The target was the Replication initiator A N-terminal domain-containing protein from Eubacteriales.

Target sequence: MFTFFRLPKCLVNNVYFAELSADAKLLYAFFLDRVSLSIKNGWIDDKGRVFIYYSVKRVCKDLNCGTQKACKLLDELEKAGVLERKRQGPGKPNKLYLKKVF

Starting minibinder sequence: SSSEEAASQLLIAILEYYFFRASDMVQEGNKEAEKAIKDLIKLFSEKAKESDKKTRKEIEDLIKGLKKLLKIVKKQ

Predicted starting complex, target first:
């Protein structure tokens, strides 16, 4: 069965993103793929922004990496301005907001 | 078939792109957002009617999201 992930070419071709690691770019594609589920679940905030839930544990599983690397990749995406993480308090998962670069 | 599934995945990806453009318009306070969302609901509804049951359901979920965006923009 043929399926695909969406990886915006600007993450690869634009010098602004040259310092993002390949794994960080792949993680962005995984987040973009998760957006369909967020829309289905109605995860849209009061400003019209779609958010996803995606744990560090899930990053470790999907990229087959340790926690330290998963956190580094998330930091890379946030520093590059393509991801915003919003804390919701104790016992609640963070909301992840993906910035469109396409 | 797998080629039909790939074509459906591509269609959904395209419609999601337009969904995100509408979301951006709402976030920016763009005065054209309400009209754009109404036009997209119409377009997505037409695409849903052309699609098989599985793809139609996915498009209908996107339409529900557009209606949520419409409610948000009407409160602005």
């Amino acid at each position: 069965m043929f399926t695909f992930f969406r990886l915006p070419k600007c993450l690869v071709n634009n010098v602004y993103f040259a310092e993002l690691s390949a794994d960080a770019k792949l993680l962005y594609a995984f987040f973009l793929d998760r957006v369909s589920l967020s829309i289905k679940n109605g995860w849209i905030d009061d400003k019209g922004r779609v958010f996803i839930y995606y744990s560090v544990k899930r990053v470790c599983k999907d990229l087959n990496c340790g926690t330290q690397k998963a956190c580094k990749l998330l930091d890379e995406l946030e520093k590059a301005g393509v991801l915003e993480r919003k804390r919701q308090g104790p016992g609640k998962p963070n909301k992840l907001y993906l910035k469109k670069v396409f | 078939s797998s080629s039909e599934e790939a074509a459906s995945q591509l269609l959904i990806a395209i419609l999601e792109y337009y969904f995100f453009r509408a979301s951006d318009m709402v976030q920016e306070g763009n005065k054209e957002a309400e009209k754009a969302i109404k036009d997209l609901i119409k377009l997505f509804s037409e695409k849903a009617k052309e699609s098989d049951k599985k793809t139609r359901k996915e498009i209908e979920d996107l339409i529900k999201g557009l209606k949520k965006l419409l409610k948000i923009v009407k409160k602005q």

All structures and binding effects here were computed rather than measured, so they may not hold in reality.

The first mutant changed leucine 62 to isoleucine and glycine 65 to serine, both in the binder's third helix. Leu62 had rested against the target's Ile39, while Gly65 only grazed its Ile44. Predicted binding was improved, and this became the parent sequence. Ile62 kept the Ile39 contact, and Ser65 hydrogen-bonded to the target backbone at Ile39 and Gly42. The added hydroxyl was a plausible source of the gain, though neither replacement was tried alone.

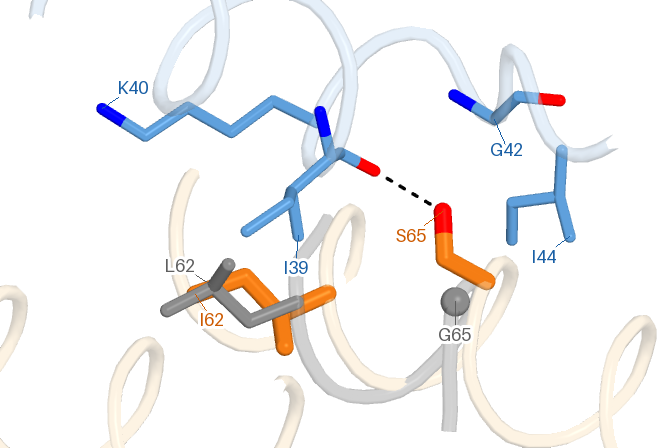
Glycine 65 to serine and leucine 62 to isoleucine, with old side chains gray, new ones orange, and target residues Ile39, Lys40, Gly42 and Ile44 blue. In every panel, a dashed line is a polar contact in that particular model; the text follows the consensus of the predictions, so the two can differ.

In the first helix came glutamate 5 to arginine and glutamate 16 to leucine. Glu5 had hardly reached the target, but Glu16 formed a salt bridge with its Arg6 and a hydrogen bond with its Ser36. Predicted affinity fell sharply. Arg5 found no lasting partner, and Leu16 lay against the target's Ser36 and Ile39 without either polar interaction, suggesting that filling the space could not make up for the missing carboxylate.

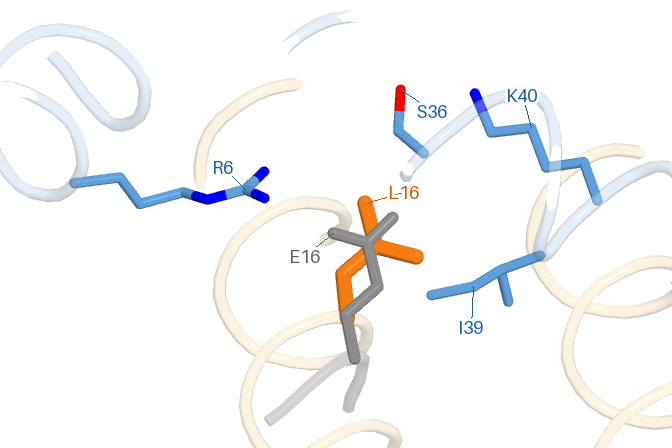
Glutamate 16 to leucine, beside target residues Arg6, Ser36, Ile39 and Lys40.

Another mutant combined glutamate 16 to arginine, again opposite the target's Arg6, with isoleucine 72 to asparagine, where the third helix met the target's Gly48. Predicted binding was greatly reduced, and the binder could not be placed reliably. Repulsion between the arginines was a likely contributor.

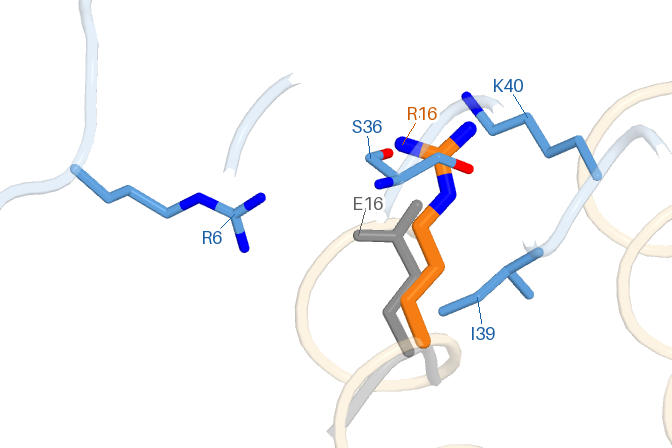
Glutamate 16 to arginine, overlaid on the parent's pose near the target's Arg6 and Ser36.

Glutamate 16 to tyrosine, phenylalanine 20 to asparagine, aspartate 24 to glutamine and isoleucine 72 to phenylalanine arrived together. Besides the contacts of Glu16 and Ile72, these involved Asp24's salt bridge to the target's Lys100 and Phe20's seat among its Val35, Ile39, Lys100 and Phe102. Predicted affinity fell steeply, with no dependable model of the complex. Removing acidic groups along with a hydrophobic anchor probably stripped too much from the first helix.

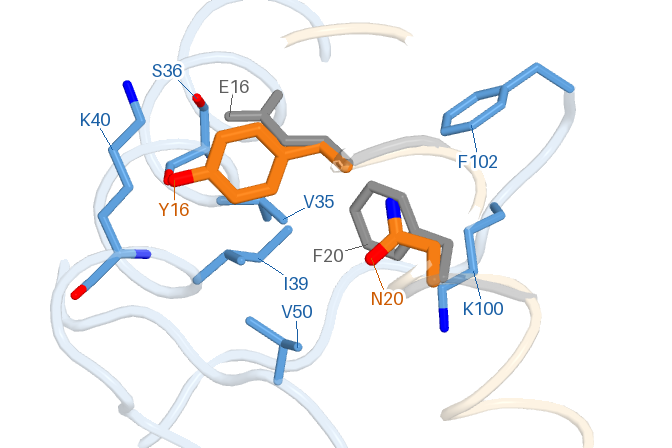
Glutamate 16 to tyrosine and phenylalanine 20 to asparagine, overlaid on the parent's pose by the target's Val35, Ser36, Ile39 and Lys100.

Next, phenylalanine 19 to leucine accompanied phenylalanine 20 to glutamine. Phe19 had covered the target's Ile39, Ile44 and Val50, next to the patch under Phe20. Predicted binding was much reduced. Each new side chain held only Ile39, and the binder's Ser65 lost its bond to the target's Gly42. The smaller pair, one of them polar, apparently covered this hydrophobic surface poorly.

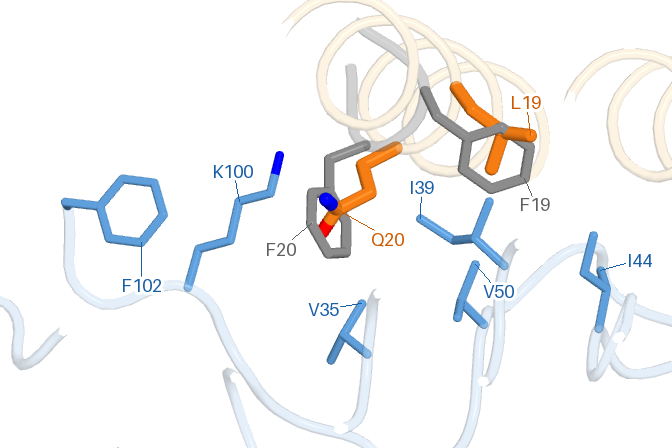
Phenylalanine 19 to leucine and phenylalanine 20 to glutamine, facing the target's Val35, Ile39, Ile44 and Val50.

Isoleucine 12 to tryptophan and glutamine 27 to tryptophan also lay in the first helix. Ile12 had brushed the target's Lys40, and Gln27 had leaned on its Arg49. Predicted affinity fell. Trp12 hydrogen-bonded to the target's Ser36 and met Lys40, while Trp27 reached its Lys47 and Arg49. These added contacts did not explain the decline, although the loss of the bond from binder Ser65 to target Gly42 may have mattered.

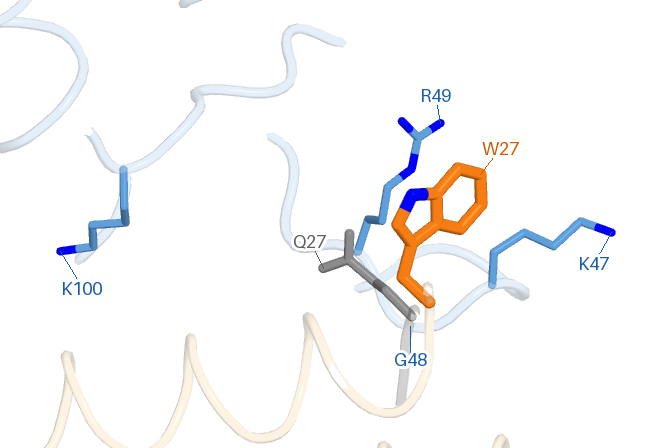
Glutamine 27 to tryptophan, with the target's Lys47, Gly48, Arg49 and Lys100.

Glutamate 16 to lysine was paired with glutamate 58 to alanine in the third helix. These glutamates had formed salt bridges with the target's Arg6 and Lys40, respectively. The result was a large fall in predicted affinity and an uncertain binding position. Neither new residue could supply the negative charge that those basic partners seemed to favor.

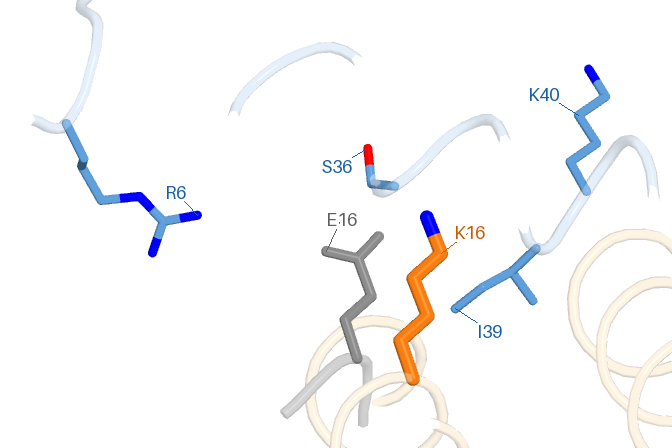
Glutamate 16 to lysine, near the target's Arg6, Ser36 and Lys40.

Phenylalanine 19 to leucine returned, now with phenylalanine 20 to tyrosine, changing both rings around the target's Ile39. Predicted binding was strongly reduced. Tyr20 still spanned the target's Val35, Ile39, Val50 and Lys100, but Leu19 lost Ile44 and Val50, and the binder's Ser65 again let go of Gly42. Leu19 was the common suspect in both mutants carrying it, though it was never isolated.

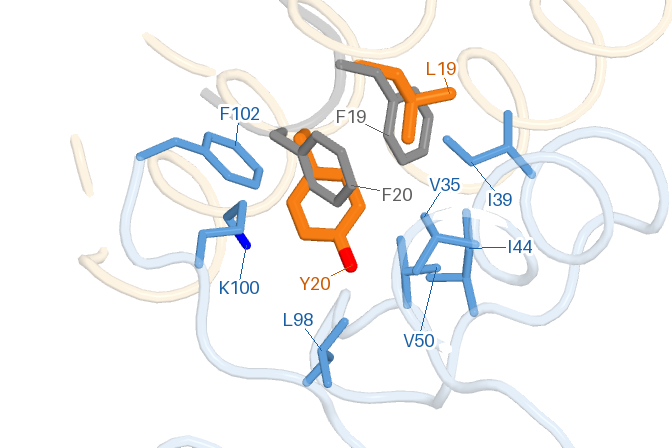
Phenylalanine 19 to leucine and phenylalanine 20 to tyrosine, among the target's Val35, Ile39, Ile44, Val50 and Lys100.

Phenylalanine 20 to leucine came with glutamate 58 to aspartate, altering the ring over the target's Val35 and Ile39 and the acid paired with its Lys40. Predicted affinity rose, making this the new parent sequence. Leu20 retained Val35 and Ile39, and Asp58 preserved the salt bridge. An aromatic ring thus seemed unnecessary at position 20, but the contacts offered no clear reason for the gain.

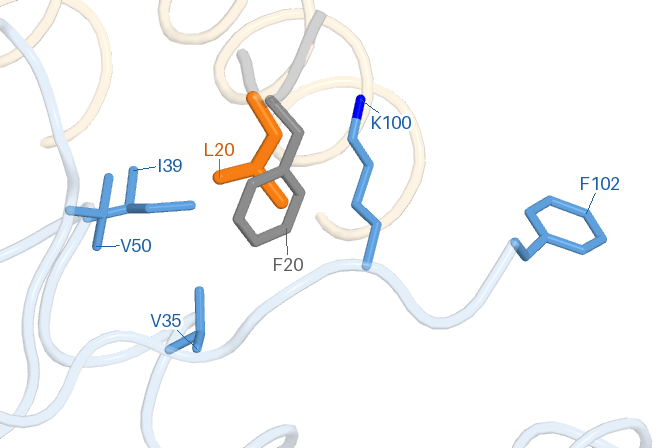
Phenylalanine 20 to leucine, with the target's Val35, Ile39, Lys100 and Phe102.

The following mutant carried arginine 21 to isoleucine, aspartate 61 to asparagine, serine 65 to threonine and isoleucine 72 to methionine. Arg21, in the first helix, had skimmed the target's Lys100. In the third, Asp61 touched the target's Lys40, Ser65 bonded to its backbone and Ile72 met its Gly48. Predicted binding was improved, and all four replacements were carried forward.

Thr65 kept the backbone bonds while nestling against the target's Ile39, Gly42 and Ile44, and Met72 reached its Ile44 and Asp46. Asn61 stayed on Lys40, and Ile21 made no persistent contact. Closer packing around the target loop may have helped, but no single replacement could take the credit.

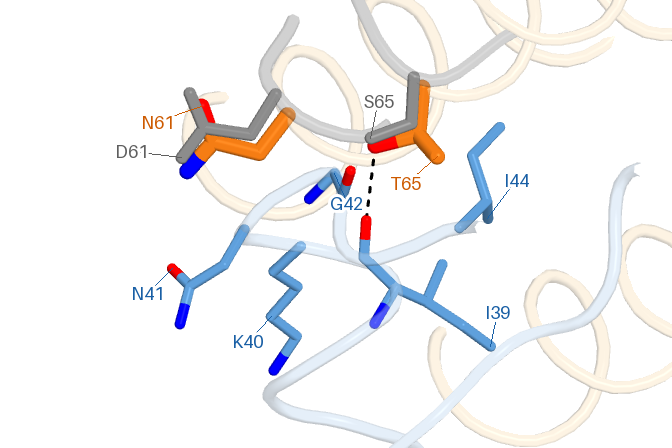
Serine 65 to threonine and aspartate 61 to asparagine, along the target's Ile39, Lys40, Gly42 and Ile44.

Threonine 65 to serine and methionine 72 to isoleucine then restored earlier residues at two sites touching the target's Ile44. Predicted binding was essentially unchanged, so the parent sequence stayed. Ser65 maintained the backbone bonds and Ile72 contacted the target's Asp46. Neither pressed on Ile44, which suggested that this extra packing was dispensable.

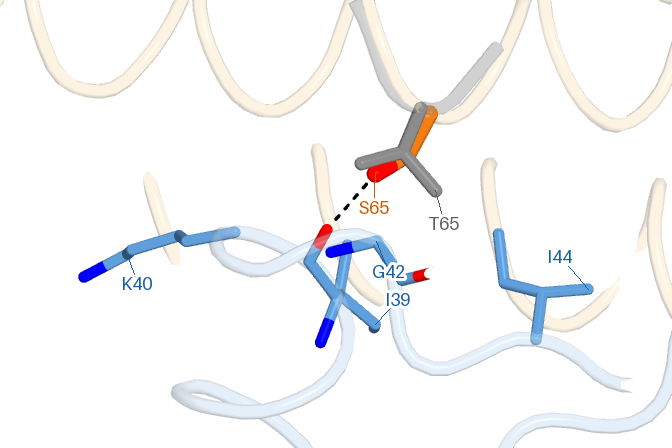
Threonine 65 to serine, beside the target's Ile39, Gly42 and Ile44.

Glutamate 16 to leucine, valine 26 to aspartate, aspartate 58 to serine and leucine 69 to tryptophan spanned both contacting helices. Glu16 and Asp58 had paired with the target's Arg6 and Lys40, Val26 had grazed its Lys47, and Leu69 had sat on its Ile44 and Gly48. Predicted affinity fell a long way, and no trustworthy arrangement emerged. Losing the salt bridges probably contributed, and the tryptophan may have crowded the loop.

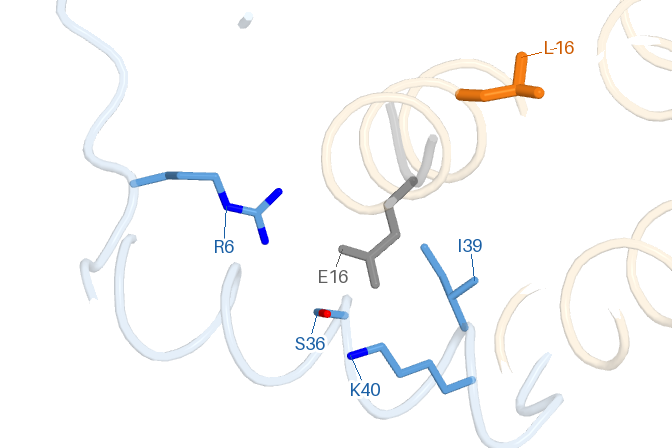
Glutamate 16 to leucine, superimposed on the parent's pose by the target's Arg6, Ser36 and Ile39.

In the third helix, aspartate 58 to glutamate joined methionine 72 to tyrosine. Asp58 had engaged the target's Lys40, and Met72 its Ile44 and Asp46. Predicted binding was reduced. Glu58 kept the salt bridge, while Tyr72 hydrogen-bonded to the Asp46 backbone and touched the target's Lys47. However, binder positions 19, 65 and 72 all lost their packing against Ile44, which may have outweighed the new bond.

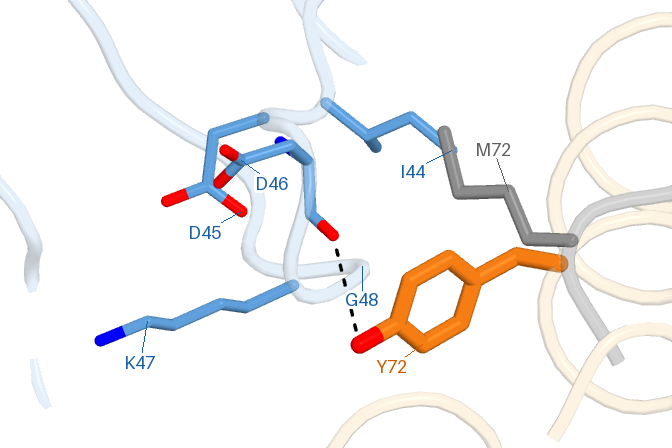
Methionine 72 to tyrosine, alongside target residues Ile44 through Gly48.

Tyrosine 18 to leucine was tried with threonine 65 to serine. Tyr18, in the first helix, had no regular target partner, whereas Thr65 bonded to the target's Ile39 and Gly42. Predicted affinity stayed about level, and the parent sequence was retained. Leu18 also remained out of steady contact, and Ser65 kept the bonds, again suggesting that either small hydroxyl side chain would serve.

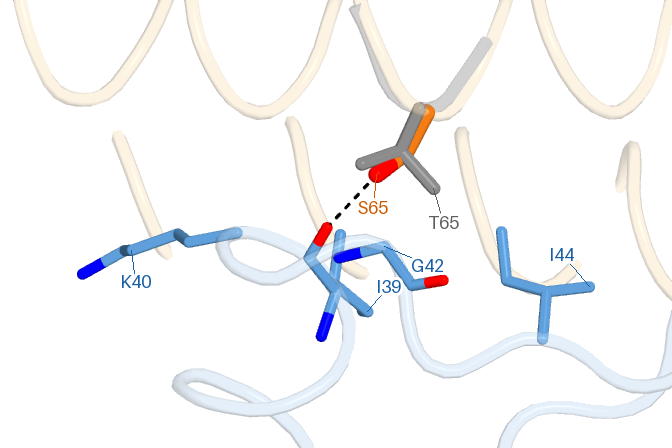
Threonine 65 to serine, with target residues Ile39, Lys40, Gly42 and Ile44.

Leucine 10 to histidine and valine 26 to proline changed first-helix residues that only brushed the target's Phe4 and Lys47, respectively. Predicted binding was severely reduced. Neither newcomer held a stable contact, and the binder shifted, breaking the bond from its Ser23 to the target's Gly48 backbone. Proline lacks the backbone hydrogen that a helix uses for bonding, so distortion of the binder was one possible cause.

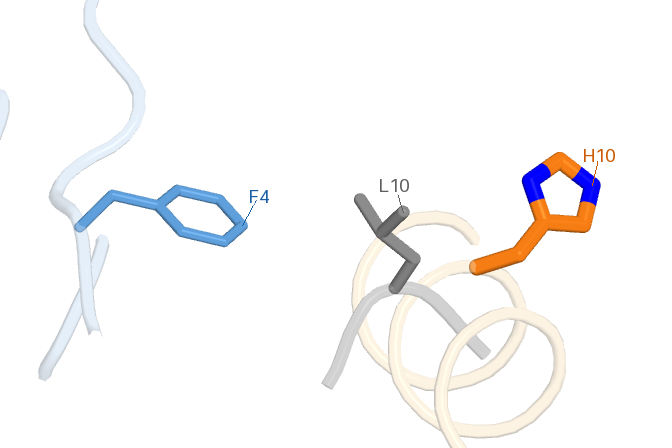
Leucine 10 to histidine, near the target's Phe4.

Then came glutamine 9 to methionine and leucine 69 to valine. Gln9, early in the first helix, had lain against the target's Phe4 and hydrogen-bonded to its backbone, while Leu69 touched the target's Ile44 and Gly48. A steep fall in predicted affinity followed. Val69 retained its partners, but Met9 only skimmed the target's N-terminus, and the binder's Phe19 and Leu20 lost some packing. The missing amide may have loosened the helix's hold.

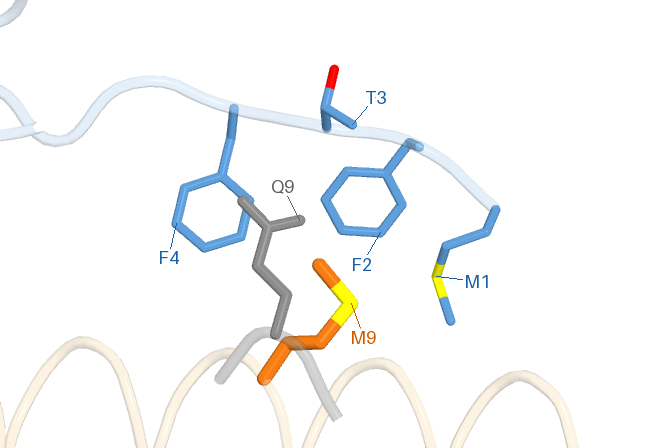
Glutamine 9 to methionine, beside target residues Met1 through Phe4.

A further mutant brought leucine 10 to valine, serine 23 to tyrosine, glutamine 27 to tyrosine and asparagine 61 to glutamine. On the target, Phe4 had been lightly touched by Leu10, Gly48 hydrogen-bonded by Ser23, Arg49 contacted by Gln27, and Lys40 by Asn61. Predicted binding was greatly reduced, leaving the binder's placement unresolved. One possibility was that tyrosine could not fit where the small serine had approached the target backbone.

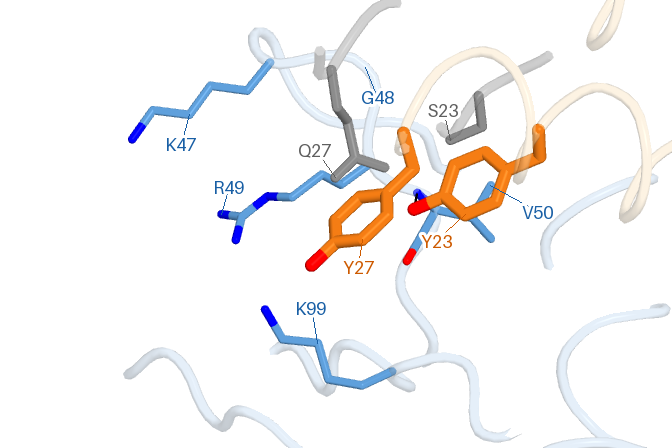
Serine 23 to tyrosine and glutamine 27 to tyrosine, by target residues Lys47 through Val50.

Leucine 69 to methionine and methionine 72 to alanine altered the third helix where it covered the target's Ile44, Asp46 and Gly48. Predicted affinity fell heavily. Met69 held only Gly48, and Ala72 scarcely reached the loop. Alanine was probably too short here, though the change at position 69 could have shared the blame.

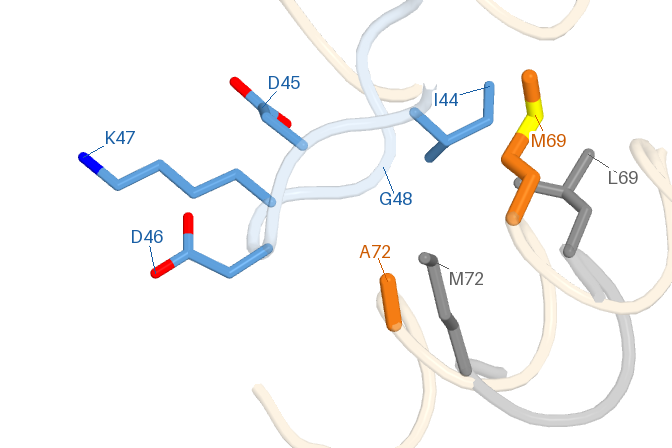
Leucine 69 to methionine and methionine 72 to alanine, facing target residues Ile44 through Gly48.

Glutamine 9 to lysine and threonine 65 to alanine changed residues that bonded to the target backbone, the former at Phe4 and the latter at Ile39 and Gly42. Predicted binding was far lower. Both new side chains made only glancing contact and the hydrogen bonds disappeared, a likely reason for the decline, although the two effects could not be separated.

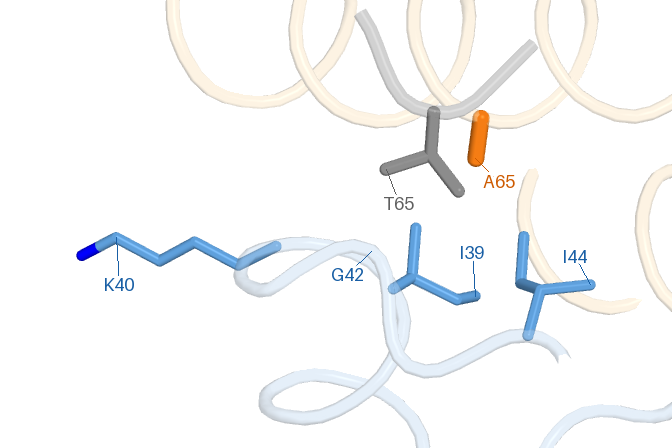
Threonine 65 to alanine, near the target's Ile39, Gly42 and Ile44.

The best design overall was therefore the tenth mutant, whose predicted binding was greatly improved over the start. It carried Leu20, Ile21, Asp58, Asn61, Ile62, Thr65 and Met72.

Final sequence: SSSEEAASQLLIAILEYYFLIASDMVQEGNKEAEKAIKDLIKLFSEKAKESDKKTRKDIENIIKTLKKLLKMVKKQ

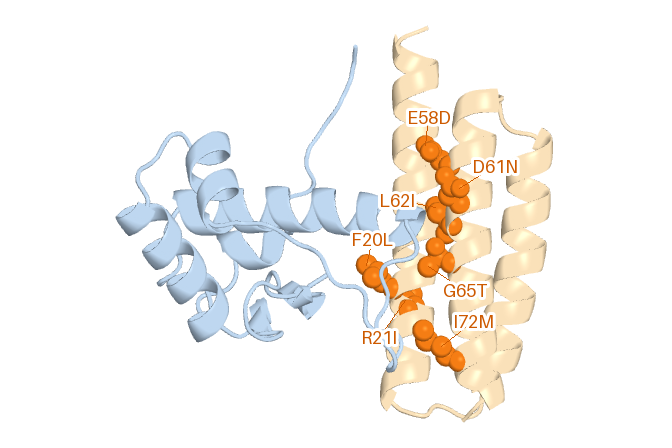
The final complex, with the target pale blue, the binder pale orange and side chains that differ from the start as orange spheres.

On the binder's first helix, the predictions favored glutamine at position 9 for the target's Phe4 backbone, glutamate at 16 for its Arg6 and Ser36, and phenylalanine at 19 with leucine at 20 for the hydrophobic surface around its Ile39. Ser23 and Asp24 supplied a hydrogen bond to the target's Gly48 and a salt bridge to its Lys100. On the third helix, they favored an acid at 58 opposite the target's Lys40, a hydrophobic residue at 62, serine or threonine at 65 for backbone hydrogen bonds, and medium-sized nonpolar side chains against the target's Ile44 loop: leucine at 69 and methionine or isoleucine at 72.

Because replacements always came in groups, these preferences remained inferences. The most consistent warning was against replacing Glu16, since every mutant that did so lost much predicted affinity. The predictions also disfavored mutants that shrank Phe19, put a polar amide at 20, removed backbone hydrogen bonds at 9, 23 or 65, placed proline in the first helix, or cut position 72 back to alanine.